# A nanobody against a histidine phosphotransfer domain

The surface covered by the binder was a largely helical face of the phosphotransfer (Hpt) domain of a Pirellulaceae signal transduction histidine kinase protein, where acidic side chains lay beside nonpolar and aromatic ones. All structures and effects on binding described here were computed rather than measured.

Target sequence: MDESQSPSHDWRAQLSGHAGDHKETLIAISDAFLEEVPMLIERIRKAAGSGDSRTLRTAAHTLKSCFRYVASDDDINAAAEVEKKADSPDQITQQQIDHLDQLAQKWCQRVGQLKAETAQSI

Starting nanobody: QLQLVESGGGLVQAGGSLRLSCTASGSAGALGWFRQGPGKEREFVAVIFDYSGRAYYVDSVKGRFTISRDNAKNTLYLQMNSLKSEDTAVYYCAAGLEPFPDFDYWGKGTRVTVSS

Folding the sequences together gives this model.
Amino acid sequence: MDESQSPSHDWRAQLSGHAGDHKETLIAISDAFLEEVPMLIERIRKAAGSGDSRTLRTAAHTLKSCFRYVASDDDINAAAEVEKKADSPDQITQQQIDHLDQLAQKWCQRVGQLKAETAQSI
Amino acid sequence: QLQLVESGGGLVQAGGSLRLSCTASGSAGALGWFRQGPGKEREFVAVIFDYSGRAYYVDSVKGRFTISRDNAKNTLYLQMNSLKSEDTAVYYCAAGLEPFPDFDYWGKGTRVTVSS
Repeated sequence: MDESQSPSHDWRAQLSGHAGDHKETLIAISDAFLEEVPMLIERIRKAAGSGDSRTLRTAAHTLKSCFRYVASDDDINAAAEVEKKADSPDQITQQQIDHLDQLAQKWCQRVGQLKAETAQSI
Repeated sequence: QLQLVESGGGLVQAGGSLRLSCTASGSAGALGWFRQGPGKEREFVAVIFDYSGRAYYVDSVKGRFTISRDNAKNTLYLQMNSLKSEDTAVYYCAAGLEPFPDFDYWGKGTRVTVSS
């Protein structure tokens, strides 16, 4: 389900609120999100493949933290499940990682759009 | 309760430099600097993330300010170069425990005055 079109989830207000409703702060936070989230996905994928439980836990925890800025509970929980399984990385499926990657791409596209709109309104 | 104590503020002439310090009583996922100028709302200046070591800045300070930290001392720094009168503000250290945080912990601030 597209959470941006759900009547119960206003992700634009959620992200703006984390920026204190300041346009320059929103742009800086968005830059961090757009750089960090793709790197976290690659870190999760590599750590799961190599059985690196510590890196996997840290990267999944960090991704969950990034998602709290924009996402509803379902997307946040997808990251939390990978974090929860970090001590047993062979139990993390390729489909779980691919799903997280799809969520990350969705949110980066949306955050990138809002950042561009905010920069034009300055 | 995470405690944050700033120091290093003062009076400096335009074009000059100052280095602010912030000592934290424990670990944080991110540390940052905010500032509040006379008659203005508090605004973001810079953040550094513990997990990556990467820093992000508001555009008005890019190239002039550098945020850094010394993890062994739980100390955050803001090196401010090429200061302008519009940099006059109370500077606040802020922290969050999560790696991509809301900033829930704040210091009392240190005053920076840039005179022409």

The nanobody's second complementarity-determining region (CDR2) and the adjoining Tyr56 faced target Ala32, Glu35, Glu36 and Met39, while CDR3 lay along target His61 to Tyr69. Each mutant was made from the best nanobody so far, termed the parent sequence.

## The CDR3 flank and the CDR2 loop

The CDR3 mutation Asp102Gly ranked lower than the starting sequence and was dropped. A hydrogen bond to target His18 gave way to a backbone bond to target Tyr69. Binder Tyr51 lost its bond to target Glu36, and binder Glu98 switched from target His61 to Ser65, suggesting that the flexible glycine let the interface shift.

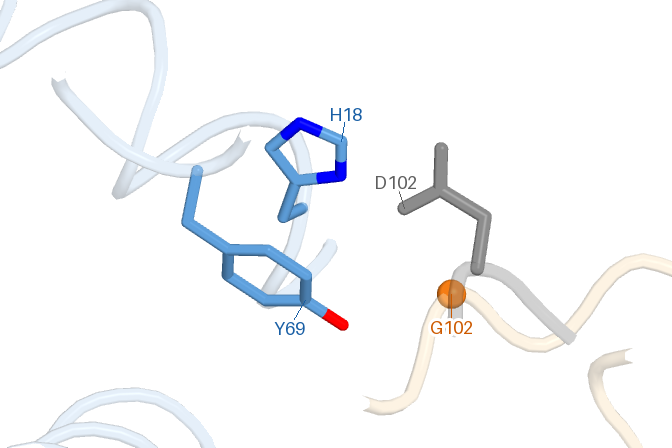
Asp102Gly near target His18 and Tyr69, with the old side chain gray, the new residue orange and target residues blue. In every panel, a dashed line is a polar contact in that particular model; the text goes by what most predictions agree on, which may be fewer bonds.

Phe49Gly with Pro99Glu was predicted to destabilize the complex severely, and no reliable binding mode emerged. In the parent, Phe49 had rested on target Ala32, and Pro99 on target His61, Thr62 and Ser65. Losing either ring may have removed necessary packing.

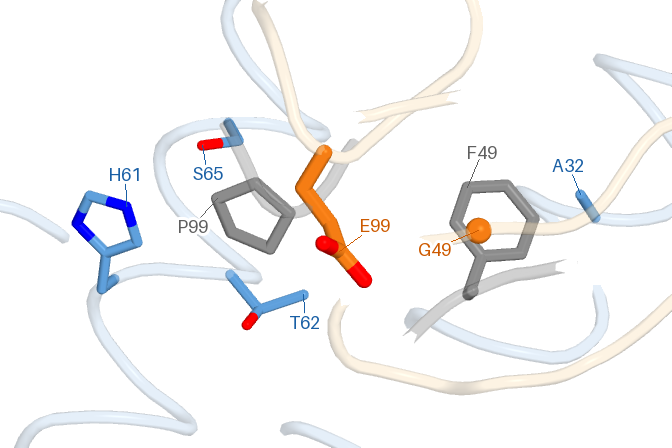
Phe49Gly and Pro99Glu with target Ala32, His61, Thr62 and Ser65.

The mutant combining Leu31Met, at the end of CDR1, with Asp50Leu in CDR2 ranked higher and became the parent sequence. Neither position touched the target consistently before or after, and binder Tyr56 lost its packing against target Glu35, so the contacts did not explain the gain.

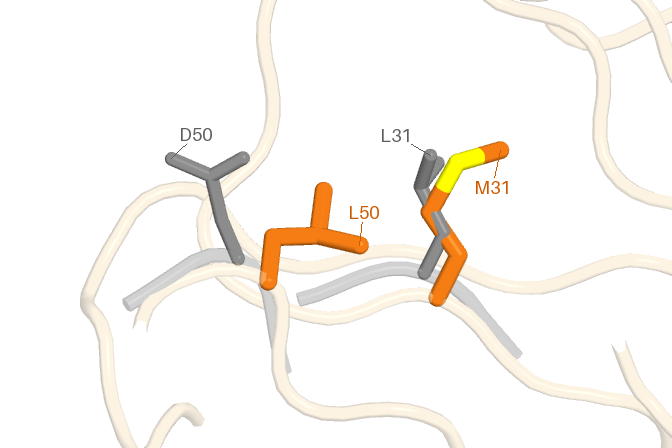
Leu31Met and Asp50Leu, with no target residue near enough to draw.

## The CDR3 tip and the acidic patch

Tyr51Ser with Pro101Phe was predicted to stabilize the complex, and both were carried forward. Ser51 only grazed target Arg43, giving up the tyrosine's contacts with target Glu36, Leu40 and Thr62. Phe101 kept the proline's backbone hydrogen bond to target Tyr69 and added packing against that residue, Ile29 and Ala32. Burying this nonpolar surface plausibly outweighed the loss, although the two mutations were not separated.

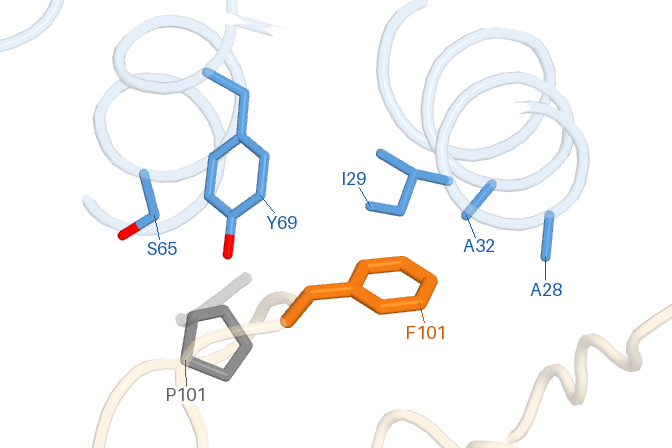
Pro101Phe among target Ala28, Ile29, Ala32, Ser65 and Tyr69.

A mutant bearing Glu98Lys and Phe101Val was expected to be a much weaker binder and could not be placed reliably. Lysine reversed the charge of a residue that had hydrogen-bonded to target His61 and Ser65, while valine removed the ring lying against target Ile29, Ala32 and Tyr69. Either could have been responsible.

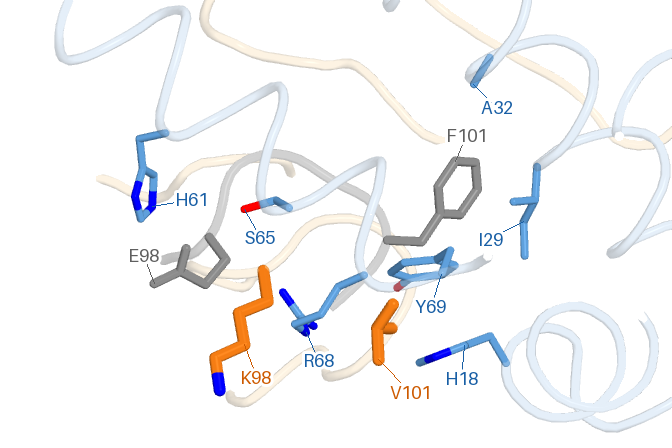
Glu98Lys and Phe101Val laid onto the parent's pose, near target Ile29, Ala32, His61, Ser65 and Tyr69.

Arg54Tyr with Asp102Ile ranked far lower. Tyr54 retained packing on target Met39 but replaced a salt bridge to target Glu35 with simple packing. Ile102 scarcely reached target Tyr69, whereas aspartate had hydrogen-bonded to it and paired with target Arg68. Binder Lys62 also lost its salt bridge to target Asp31, so poorer charge pairing was a likely cause.

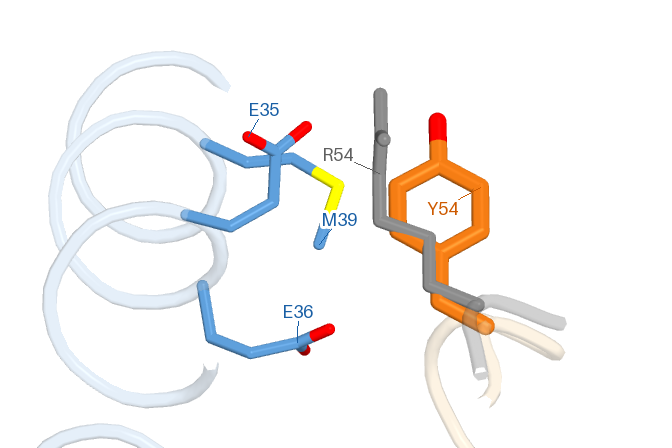
Arg54Tyr beside target Glu35, Glu36 and Met39.

At the CDR3 tip, Phe100Ile was predicted to destabilize the complex. The phenyl ring had nestled among target Ile29, Ala32, Phe33, Cys66 and Tyr69, but isoleucine met only target Ser65, and the neighbouring binder residues lost contacts too. The shorter, branched side chain apparently could not fill this hydrophobic site.

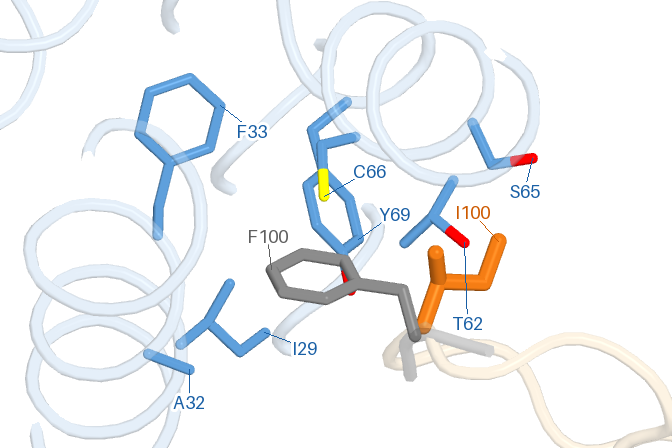
Phe100Ile with target Ile29, Ala32, Phe33, Ser65, Cys66 and Tyr69.

Phe100Pro together with Phe101Thr ranked far lower, yielding no dependable model of the complex. Both rings that had covered target Ile29, Ala32 and Tyr69 were gone, and their small replacements probably buried too little surface.

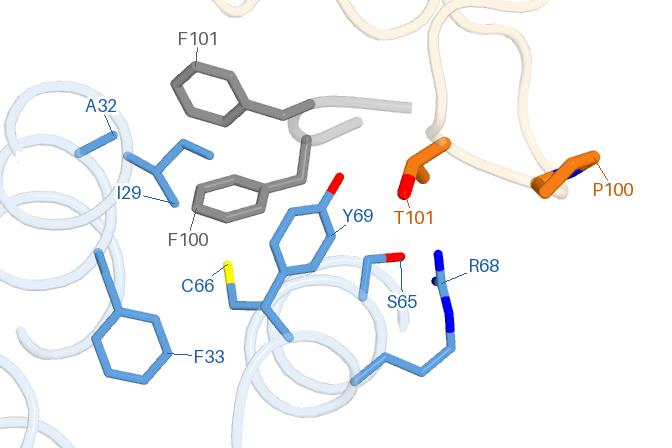
Phe100Pro and Phe101Thr laid onto the parent's pose, near target Ile29, Ala32, Phe33, Cys66 and Tyr69.

## The surface around target Ala32

The CDR2 mutation Phe49Leu was expected to give a stronger binder and entered the parent sequence. Leucine stayed against target Glu36 but no longer touched Ala32. Meanwhile, binder Arg54 gained a salt bridge to target Glu36, and binder Phe101 reached target Ala28. The smaller side chain may have let both loops settle, despite bringing binder Asp59 near the similarly charged target Asp31.

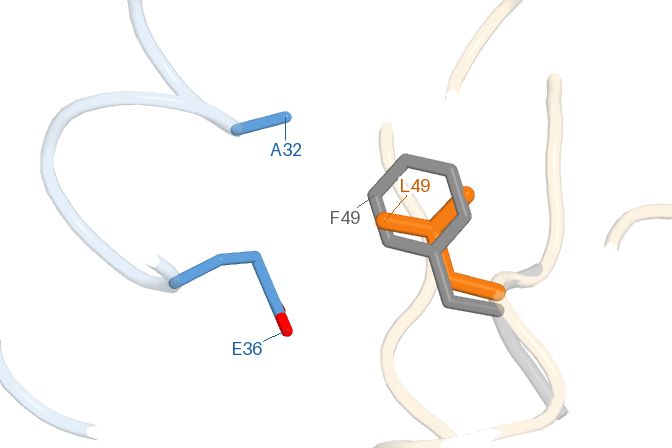
Phe49Leu beside target Ala32 and Glu36.

Phe101Arg was predicted to destabilize the complex greatly, leaving its geometry uncertain. The ring had covered target Ala28, Ile29, Ala32 and Tyr69, a mostly nonpolar patch that presumably offered little compensation for burying a charge.

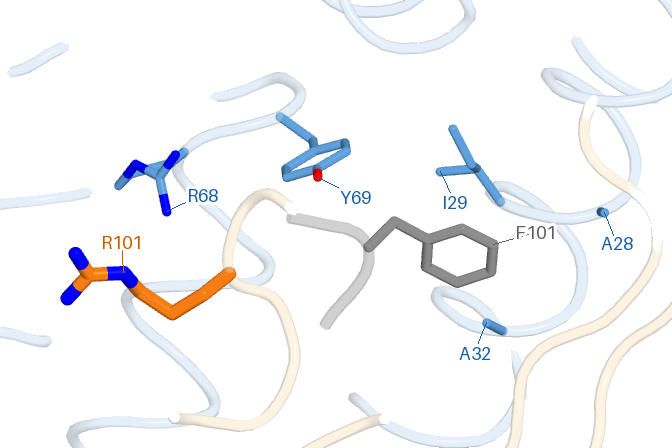
Phe101Arg laid onto the parent's pose, with target Ala28, Ile29, Ala32, Arg68 and Tyr69.

On its own, Phe101Val ranked far lower. The backbone hydrogen bond to target Tyr69 survived, but the side-chain packing vanished, and binder Phe100 lost touch with target Ile29. Hydrophobic character seemed insufficient without the reach of a ring.

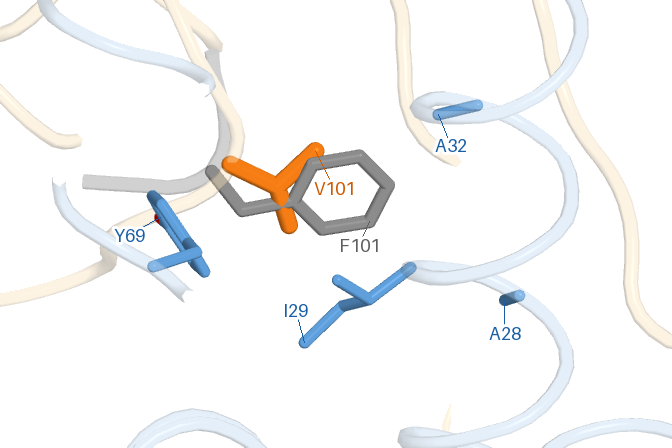
Phe101Val facing target Ala28, Ile29, Ala32 and Tyr69.

The mutant with Phe100Ile and Phe101Tyr was expected to be a far weaker binder, and no trustworthy arrangement was found. Isoleucine had already proved unfavourable in the site lined by target Phe33 and Cyst-adjacent nonpolar residues, and a hydroxyl on the neighbouring ring may have compounded the cost.

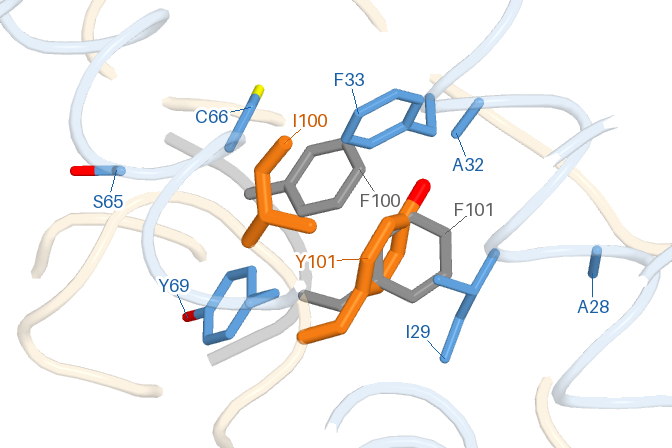
Phe100Ile and Phe101Tyr with target Ala28, Ile29, Ala32, Phe33, Cys66 and Tyr69.

## The target helix from Ala28 to Leu40

Arg54Tyr alone ranked about level with the parent and was not retained. Salt bridges to target Glu35 and Glu36 were lost, but the ring packed against target Glu35 and Met39, perhaps in compensation. This pointed to Asp102Ile as the costly half of the earlier pair, although the parent had since changed.

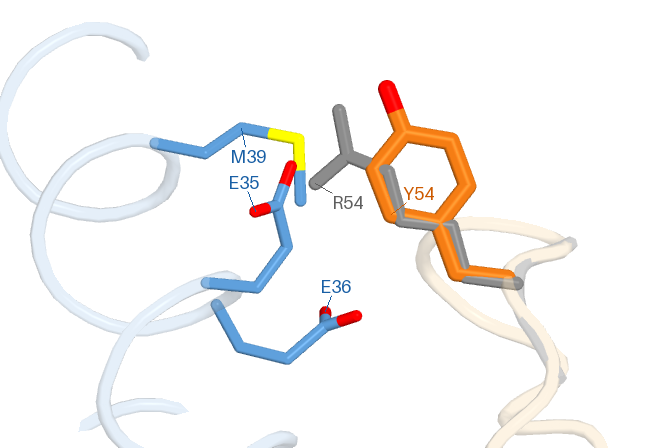
Arg54Tyr with target Glu35, Glu36 and Met39.

Combining Leu49Asn with Tyr56Asp was predicted to destabilize the complex sharply, and the binder found no convincing placement. Leu49 had touched target Glu36, while Tyr56 had spanned target Asp31, Ala32, Glu35 and Glu36. Besides sacrificing these side chains, the mutant directed a carboxylate at an acidic surface, where repulsion was likely.

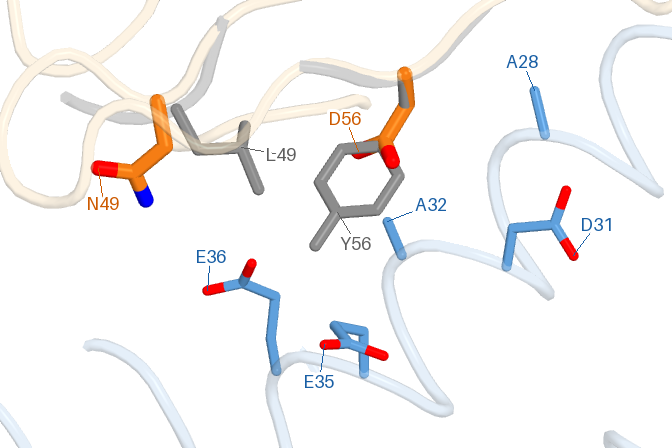
Leu49Asn and Tyr56Asp laid onto the parent's pose, near target Asp31, Ala32, Glu35 and Glu36.

Phe101Tyr ranked far lower. The new hydroxyl bonded to the backbone of target Ala28 in place of packing there, and the ring's other contacts persisted, but binder Phe100 lost target Ile29. The hydroxyl may have displaced the paired rings, though such modest contact changes hardly accounted for so large a drop.

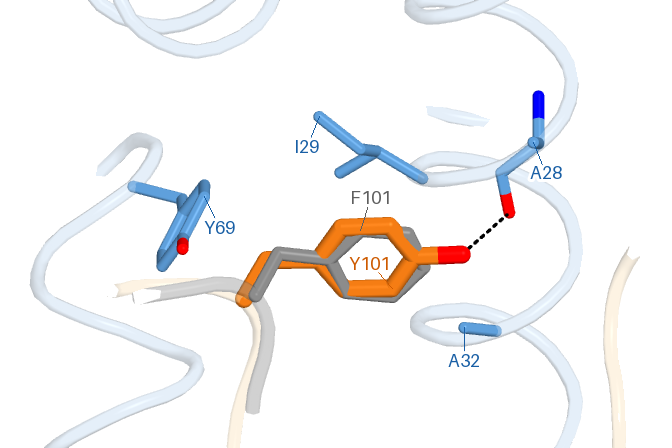
Phe101Tyr among target Ala28, Ile29, Ala32 and Tyr69.

Pairing Tyr56Val with Phe101Tyr was expected to produce a much weaker binder. Valine touched only target Ala28, abandoning the tyrosine's broad packing and its hydrogen bond to target Glu36. Tyr101 kept the parent's contacts and again bonded to the target Ala28 backbone. New backbone bonds from binder Ser51 and Ser52 to target Glu36 evidently did not compensate.

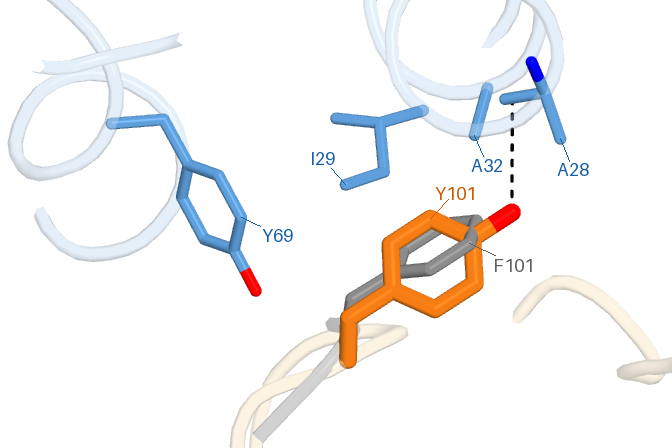
Phe101Tyr in the double mutant, with target Ala28, Ile29, Ala32 and Tyr69.

Ser51Tyr with the CDR3 mutation Leu97Pro left the ranking essentially unchanged, and the parent was kept. Tyrosine recovered its contacts with target Glu36, Leu40 and Thr62, while position 97 made no lasting contact in either form. The gain may have been offset as binder Ser52 lost its hydrogen bond to target Glu36 and binder Arg54 its salt bridge to target Glu35.

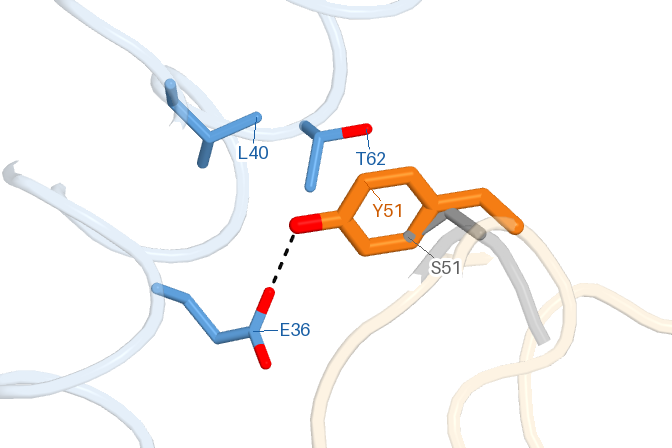
Ser51Tyr beside target Glu36, Leu40 and Thr62.

## The interface as a whole

The best design carried Leu31Met, Phe49Leu, Asp50Leu, Tyr51Ser and Pro101Phe. It ranked far higher than the starting nanobody, and its interface was predicted with confidence.

Final sequence: QLQLVESGGGLVQAGGSLRLSCTASGSAGAMGWFRQGPGKEREFVAVILLSSGRAYYVDSVKGRFTISRDNAKNTLYLQMNSLKSEDTAVYYCAAGLEPFFDFDYWGKGTRVTVSS

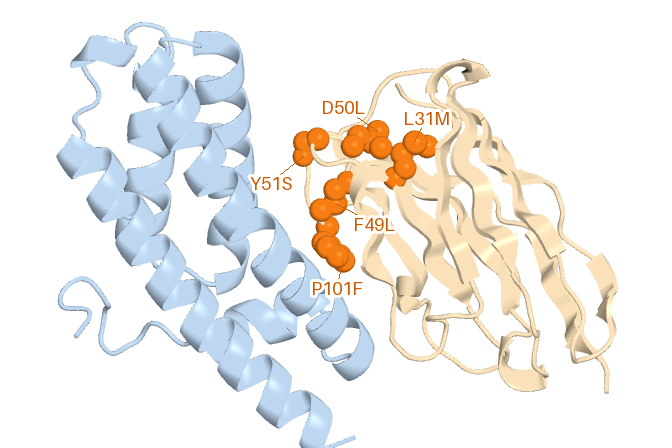
The final complex, with the target pale blue, the binder pale orange and side chains that differ from the start as orange spheres.

Above all, the predictions favoured phenylalanines at binder positions 100 and 101, covering the nonpolar surface around target Ile29, Ala32 and Tyr69. Beside them, binder Pro99 packed against the target helix, Glu98 hydrogen-bonded to target His61 and Ser65, and binder Asp102 paired with target Arg68. Across the acidic patch, the preferred binder kept Tyr56 and had leucine rather than phenylalanine at 49, while position 54 accepted arginine or tyrosine. Positions 56, 98 and 99 were changed only in double mutants, so their individual needs remained less certain.

The predictions argued against isoleucine at 100, against valine, arginine or even tyrosine at 101, and against removing the aspartate at 102. More tentatively, they disfavoured small or acidic replacements for binder Tyr56.